# Minibinder variants against a MarR family regulator

The target is a DNA-binding transcriptional regulator of the MarR family from Propionibacteriaceae.

Target sequence: MTTTADPRARELAQGLRRSVMRLARRLRQMHEESLGLTQNQLSLLGLLTRSGPRTVGQLAELEKVQPPAITRTVKALEQLGLAQRASDPEDGRRAVVEVTGRGREIVLADRRRRDLWLVERLAELTPEERRLLREASELLLRMADS

Starting binder sequence: SSSSSSSLYKDVRLIYRVLRKLIKLWLKQLLRNGGDDGDDDDDDDFDIADFAFLVDMLDFAELFAFQ

This is the structural model for those sequences.
């Protein structure tokens, strides 16, 4: 539980949020531009790659949407060859959705492209600026854990 | 060379960790407040869908940090 303190601390917190979200939006824009997928398609593809096979109901719960929206997105990913249905190993009558090899490759290529862009931005900084960024990062991680 | 490149990629992973943790905290706060009295019309404001997408993208990046 935190209390609002002086205006300078509030100003710093607002600036930090804007800066962090600006960087994150830039990474998001590269992600969307490079893949040509909708935001919903990218989100679901990432979830499947991260969590492994899931039923439509499980995906709907995780994405906090209704099952018909998941079904439409899964169908689109299947038509693109990025996801497929498989039998649930515990219940052969139930289907799970899983990422395909092509889907995994596309997500990894997107990750590599975004990583390279950020590496290039970091390489433009001085060693002193990179050191400051690492120290600030460690401080921010401690703050996030409190 | 590969040694120098490896050091910069460690910094990239650190930045992803920071982004992920902060954005998740802000999303959690936004969801807790529900926008019930939300009256922030600043152009820099982000909606729930933006936060959720960013978290999913960053969680995905973290899964490959050990590769």
């Amino acid at each position: 539980m935190t209390t609002t303190a002086d205006p300078r601390a509030r100003e710093l917190a607002q600036g930090l949020r804007r800066s962090v979200m600006r960087l994150a939006r830039r990474l998001r824009q590269m992600h969307e531009e490079s893949l040509g997928l909708t935001q919903n398609q990218l989100s679901l593809l990432g979830l499947l790659t991260r969590s492994g096979p899931r039923t439509v109901g499980q995906l709907a719960e995780l994405e906090k949407v209704q099952p018909p929206a998941i079904t439409r997105t899964v169908k689109a990913l299947e038509q693109l060859g990025l996801a497929q249905r498989a039998s649930d190993p515990e219940d052969g009558r139930r289907a799970v959705v899983e990422v395909t090899g092509r889907g995994r490759e596309i997500v990894l290529a997107d990750r590599r492209r975004r990583d390279l862009w950020l590496v290039e931005r970091l390489a433009e900084l001085t060693p002193e600026e990179r050191r400051l960024l690492r120290e600030a990062s460690e401080l921010l991680l401690r703050m996030a854990d409190s | 060379s590969s040694s120098s490149s490896s050091s910069l990629y460690k910094d990239v992973r650190l930045i992803y960790r920071v982004l992920r943790k902060l954005i998740k905290l802000w999303l959690k706060q936004l969801l807790r407040n529900g926008g019930d009295d939300g009256d922030d019309d600043d152009d820099d404001d982000f909606d729930i869908a933006d936060f959720a997408f960013l978290v999913d993208m960053l969680d995905f990046a973290e899964l490959f940090a050990f590769q």

All structures and effects on binding described here are computed, so they are plausible estimates and not laboratory measurements.

## Helix 2 and the N-terminal part of helix 1

The first variant, A49→V in the binder's helix 2, ranks level with the starting design. Neither alanine nor valine makes lasting contact with the target, so the added bulk probably has little to act on. The starting design remains the parent, the best design so far, from which each new variant is made.

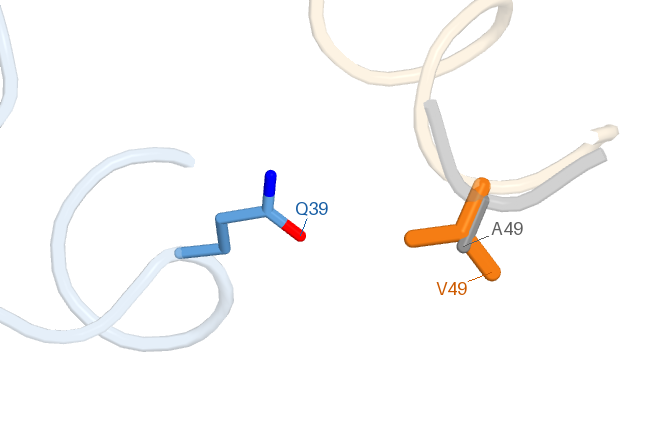
A49→V near the target's Q39, with the old side chain in gray, the new one in orange and target residues in blue. Throughout, dashed lines are the polar contacts of just the one model drawn; the discussion ignores those that don't recur across predictions.

The combination D11→L, F60→K and A65→E is predicted to be tolerated, with no net gain. In helix 1, L11 gives up a salt bridge to the target's R134 but rests against its L122, R130 and R134. In helix 2, F60 lies against the target's T49 and V107, whereas K60 contacts its G46 and L47, hydrogen-bonds to its S43 and pairs with its E63. Loop position 65 only grazes the target's R111 in either form. These exchanges of polar and nonpolar contacts may offset one another, and none of the replacements is kept.

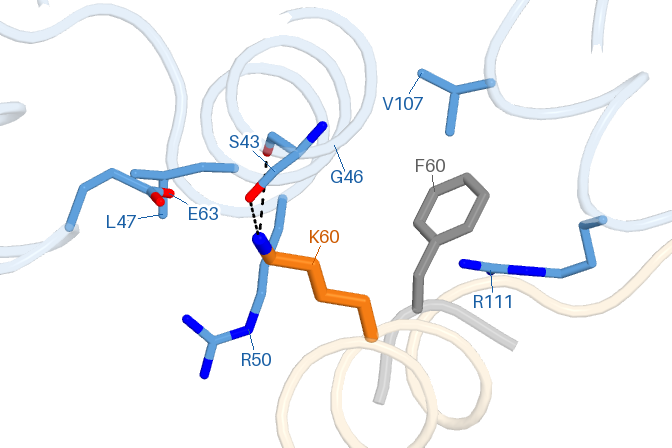
F60→K with the target's S43, G46, L47, R50, E63, V107 and R111.

With L8→E and D11→Q, both in helix 1, the design ranks worse. L8 covers a nonpolar patch formed by the target's V119, L122 and A123, of which E8 retains only V119. Q11 loses the salt bridge to the target's R134 and merely brushes its L122 and R130. That bridge was also absent from the tolerated L11 variant, so the likelier problem is losing it without a nonpolar substitute, putting a charge on the patch, or both. The parent stays.

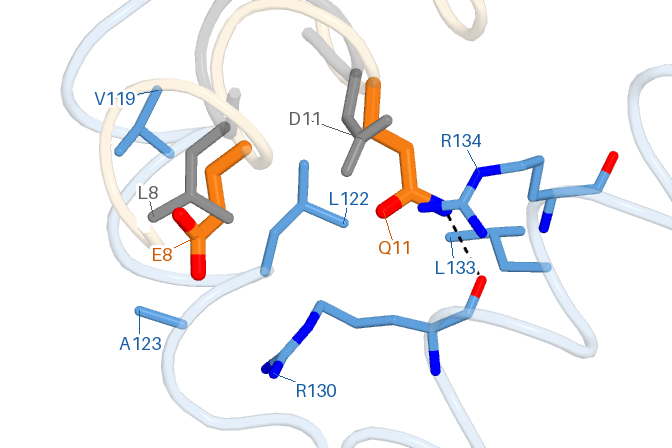
L8→E and D11→Q beside the target's V119, L122, A123, R130, L133 and R134.

F60→M alone leaves the ranking essentially unchanged. Methionine keeps the contact with the target's V107 and exchanges T49 for G46, while the binder's F64 comes to rest against the target's R111. A flexible nonpolar chain apparently serves here about as well as the ring, and the parent retains F60.

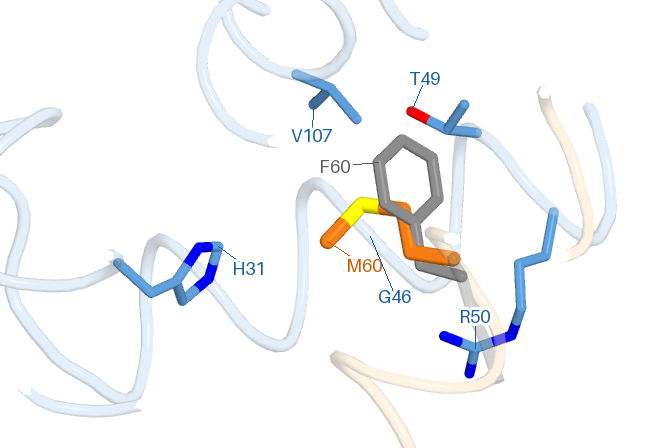
F60→M among the target's H31, G46, T49, R50 and V107.

## The nonpolar faces and the region around target R50

Together, I15→R and L54→F are predicted to be severely damaging and are discarded. In the parent, I15 of helix 1 sits against the target's L118 and L122, and L54 of helix 2 against its A24. The variant cannot be placed on the target with any confidence, so its contacts are unknown. Arginine would bring a charge between leucines, and phenylalanine might be too large for the space over A24. Either could account for the result.

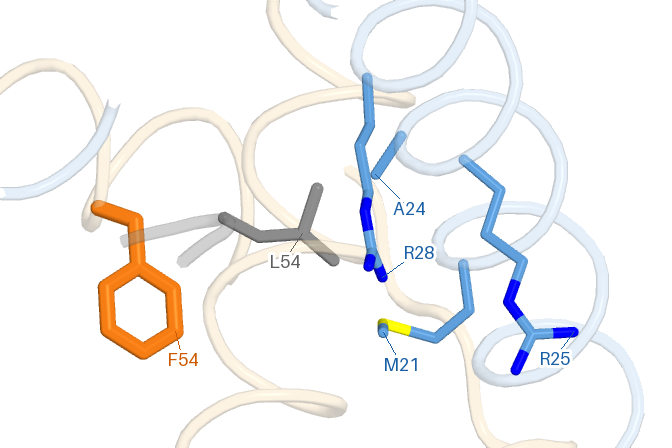
L54→F, with the variant laid onto the earlier design's pose, near the target's M21, A24, R25 and R28.

D59→E in helix 2 is predicted to boost binding. D59 touches the target's R50, but the longer glutamate has no persistent partner, and the binder's D56 also loses its salt bridge to R50. Elsewhere, the binder's L22 gains contact with the target's L140, and its F66 with the target's D115. Local contacts do not explain the gain, although glutamate generally suits a helix better than aspartate and may help helix 2 settle. This variant becomes the parent.

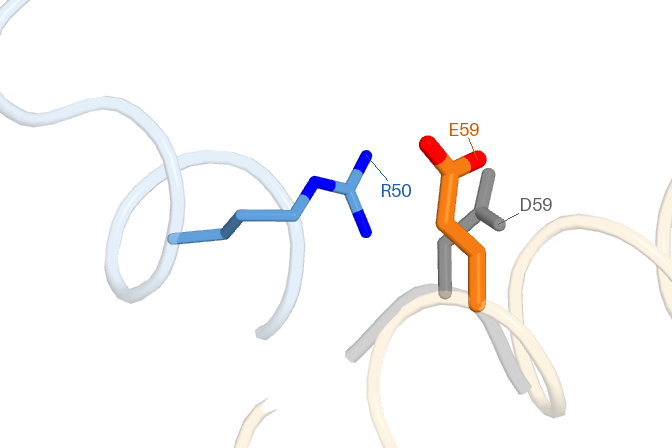
D59→E next to the target's R50.

The helix 2 pair L58→M and F60→W ranks worse than the new parent. Position 58 only skims the target's L27 with either side chain. F60 now spans the target's T49, R50, V107 and R111, whereas W60 keeps T49 and turns to G46, forming a hydrogen bond to its backbone. The binder also loses contacts from M57 to the target's R28 and from F66 to its D115. The larger ring may displace this part of the binder, though its effect is not separated from that of M58. Both replacements are dropped.

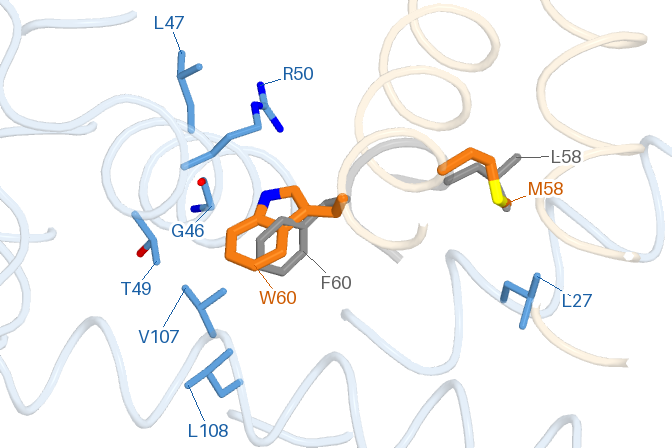
F60→W and L58→M with the target's L27, G46, L47, T49, R50, V107 and L108.

## Aromatic side chains and the loops

Y9→K with F51→W is predicted to be advantageous. In helix 1, Y9 touches the target's V119, while K9 makes no lasting contact. In helix 2, W51 lies against the target's M21 just as F51 does. A broader ring may cover the methionine more fully, and lysine may suit an exposed position, but the contacts show no clear gain and cannot assign the credit. Both replacements enter the parent.

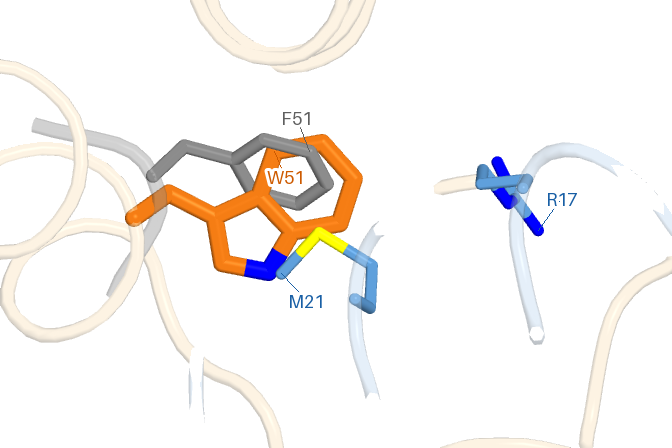
F51→W beside the target's R17 and M21.

Predicted binding falls sharply with Y16→N and F46→L. Y16 in helix 1 both hydrogen-bonds to the target's D115 and lies against its L27, R114 and L118. N16 keeps the hydrogen bond but none of this packing. In the central loop, L46 makes only glancing contacts where F46 rested on the target's R25, and the binder's F66 also loses a backbone hydrogen bond to D115. The changes suggest that a polar group cannot stand in for the tyrosine ring, although L46 may share the cost. The parent is retained.

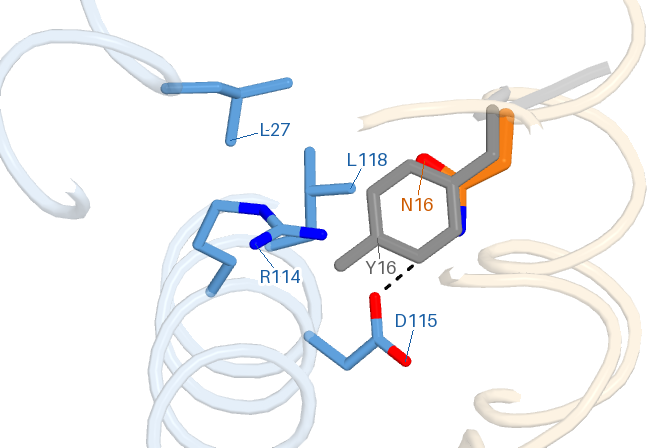
Y16→N with the target's L27, R114, D115 and L118.

D37→F combined with L63→E ranks about the same as the parent. In the central loop, F37 lies against the target's R17, with which D37 forms a salt bridge. Arginine can partner either an acid or an aromatic ring, so the exchange may be roughly even. Position 63 in helix 2 has only a marginal contact with the target's R50 before and after. The variant is not adopted.

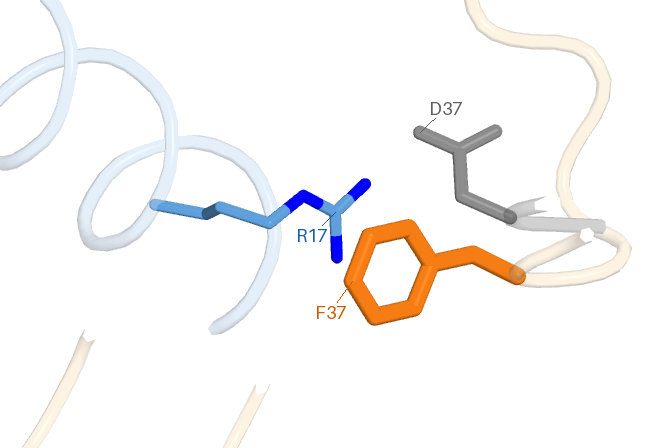
D37→F against the target's R17.

A61→L in helix 2 is predicted to be tolerated but brings no benefit. Alanine scarcely reaches the target's R114, whereas leucine lies against both R111 and R114. Contact with these flexible, charged side chains may be worth little, and the parent keeps A61.

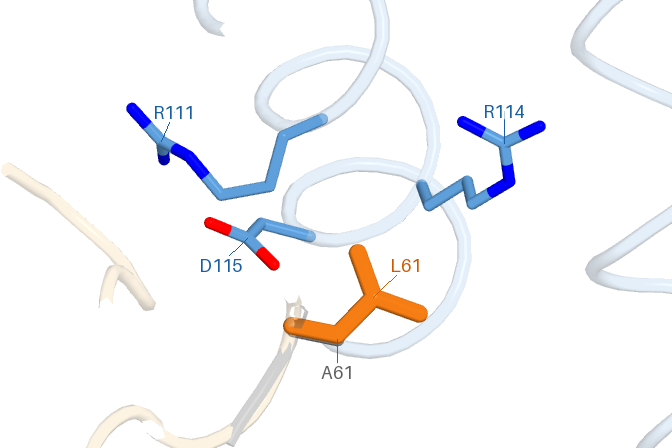
A61→L near the target's R111, R114 and D115.

The single replacement W51→R ranks far worse and is rejected. R51 loses the contact with the target's M21 and finds no stable alternative. The binder shifts on the target, breaking helix 1 contacts from S7 to the target's R134, from L22 to its L140 and from I23 to its V20. Since phenylalanine and tryptophan both hold M21, this site seems to need a large nonpolar surface. A positive charge may also be repelled by the target's nearby arginines.

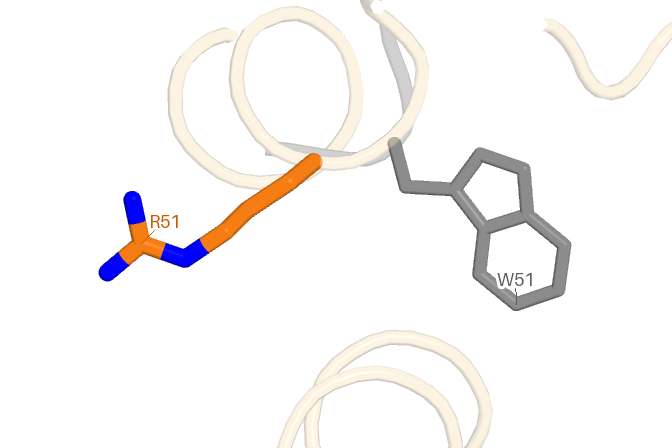
W51→R, with the old binder laid onto the new pose and no target residue close enough to be drawn.

## The C-terminal tail

Pairing D37→F with A65→H is predicted to diminish binding greatly. F37 again exchanges a salt bridge for packing against the target's R17. A65, in the binder's short tail, lightly touches the target's R111 and D115, while H65 has no consistent contact. The neighboring F66 loses both its packing and its backbone hydrogen bond with D115, and the binder's F60 leaves the target's R50. Because F37 was tolerated in another combination, H65 is the more likely cause. The parent is unchanged.

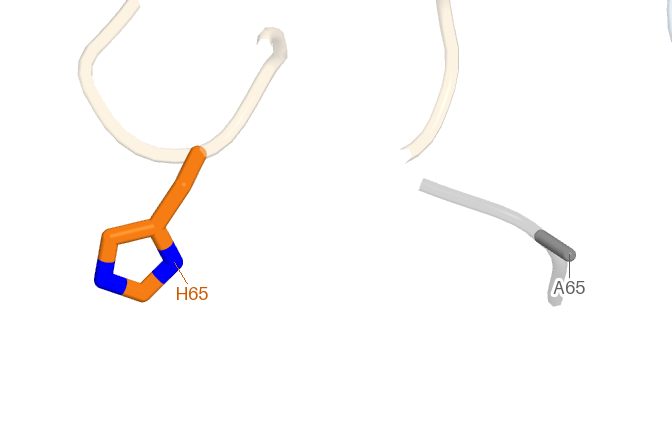
A65→H, with the old binder laid onto the new pose and no target residue within drawing range.

S2→K with A65→H also ranks far below the parent and is set aside. Position 2, at the start of helix 1, stays clear of the target in both forms. The binder's F66 again loses its backbone hydrogen bond to the target's D115, this time along with its contact with V119. Although H65 is never tested alone, the recurrence suggests that it unseats the tail. Glutamate was tolerated here in an earlier combination, so the difficulty may lie with the histidine ring and not with every side chain larger than alanine.

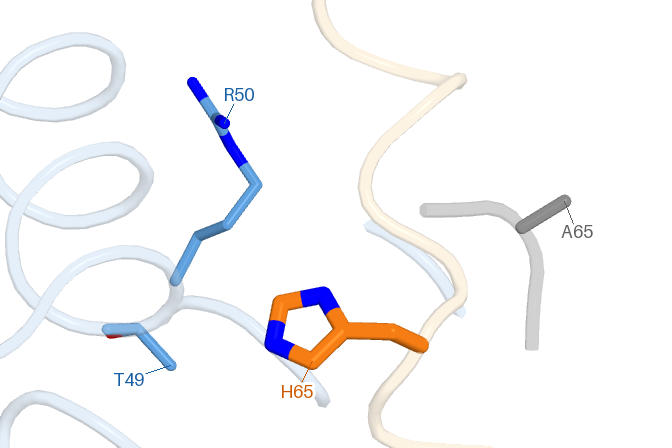
A65→H, with the old binder laid onto the new pose, shown with the target's T49 and R50.

## The target's arginines and neighboring nonpolar sites

D37→F, F46→V and D50→E together rank better. F37 lies against the target's R17, and the small V46 gives up the contact that F46 makes with the target's R25. In helix 2, D50 pairs only with the target's R28, whereas E50 reaches both R25 and R28. The binder's D43 gains a salt bridge to the target's R18, and its W51 gains contact with the target's R17. Removing the ring at 46 may free R25 for the longer acid, but no single replacement can be credited. All three are carried into the parent.

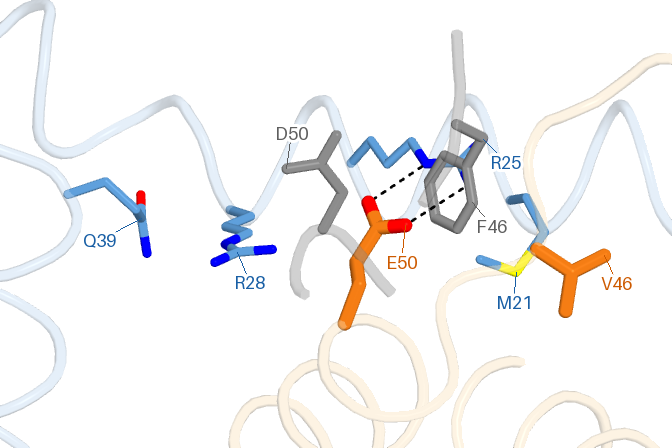
D50→E and F46→V with the target's M21, R25, R28 and Q39.

Adding L19→M and L63→E makes no appreciable difference to the ranking. M19 in helix 1 keeps leucine's contacts with the target's V20 and L23 and extends to its A24 and L27. The binder's E63 forms a salt bridge to the target's R50. These gains may be cancelled elsewhere, since the binder's Y16 loses the target's R114, its D43 loses R18, and its D56 comes near the target's like-charged E63. Neither replacement is kept.

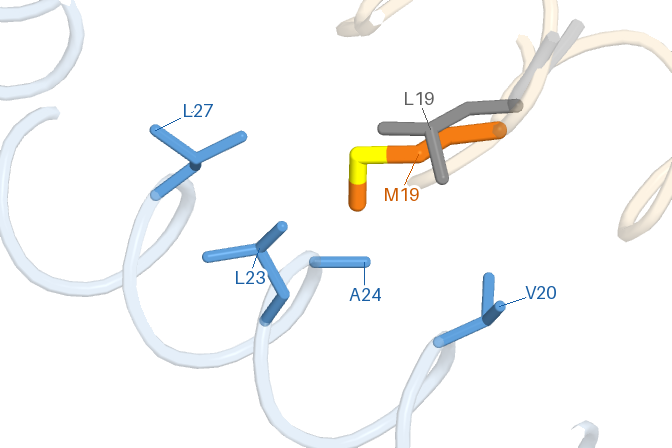
L19→M beside the target's V20, L23, A24 and L27.

The set W26→Y, L63→E and F64→D is predicted to diminish binding. W26 in helix 1 covers the target's L16, R17 and V20, and the smaller Y26 no longer reaches L16. The binder's E63 hardly engages the target's R50, while D64 in helix 2 replaces a faint contact with the target's D115 by a salt bridge to its R111. With E63 tolerated in other variants, suspicion falls on Y26 or D64, and the lost packing points to Y26. The parent stands.

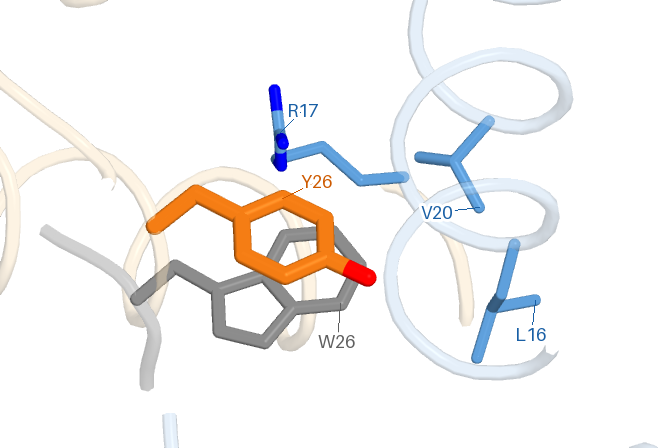
W26→Y with the target's L16, R17 and V20.

A52→K with F64→D is predicted to be neutral. Position 52 in helix 2 does not engage the target with either residue. D64 forms salt bridges to the target's R50 and R111, but the binder's S7 loses a hydrogen bond to the target's R130, and its D43 loses the bridge to R18. Tolerance of D64 here supports, without proving, the inference that Y26 harms the preceding variant. The replacements are not adopted.

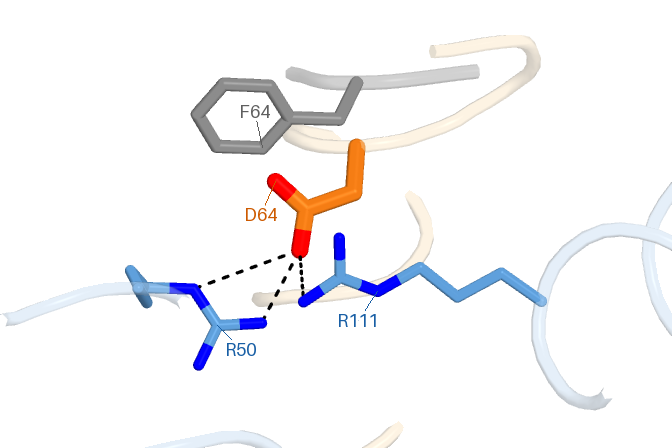
F64→D with the target's R50 and R111.

## The best design and what the target favors

The best design carries Y9→K, D37→F, F46→V, D50→E, F51→W and D59→E. It ranks far better than the starting design, and its interface is predicted with confidence.

Final binder sequence: SSSSSSSLKKDVRLIYRVLRKLIKLWLKQLLRNGGDFGDDDDDDDVDIAEWAFLVDMLEFAELFAFQ

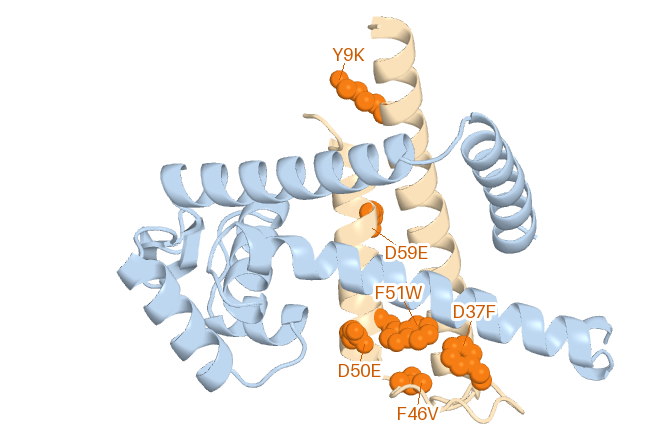
The whole final complex, with the target in pale blue, the binder in pale orange and the side chains that differ from the start as orange spheres.

The predictions favor a continuous nonpolar face on helix 1. The binder's L8, V12 and I15 cover the target's surface around L118, V119 and L122, its V18 and L22 meet the target's L140, and its L19 and I23 meet the target's V20. Large aromatics appear to suit three binder positions: Y16 against the target's L27, L118 and D115, W26 against its L16, R17 and V20, and W51 against its M21. Only position 51 is tested in isolation. Helix 2 also supplies L54 over the target's A24 and F60, for which methionine is tolerated, while A65 seems to let F66 settle on the target's D115.

Around these nonpolar contacts, the models favor acids that reach the target's arginines, notably E50 for R25 and R28, and D11 for R130 and R134. Additional salt bridges from binder positions 63 and 64 bring no predicted net gain.

The clearest replacement to avoid is arginine at binder position 51, followed by histidine at 65. Evidence from combined replacements also argues against charges at 8 and 15, smaller side chains at 16 and 26, and larger rings at 54 and 60.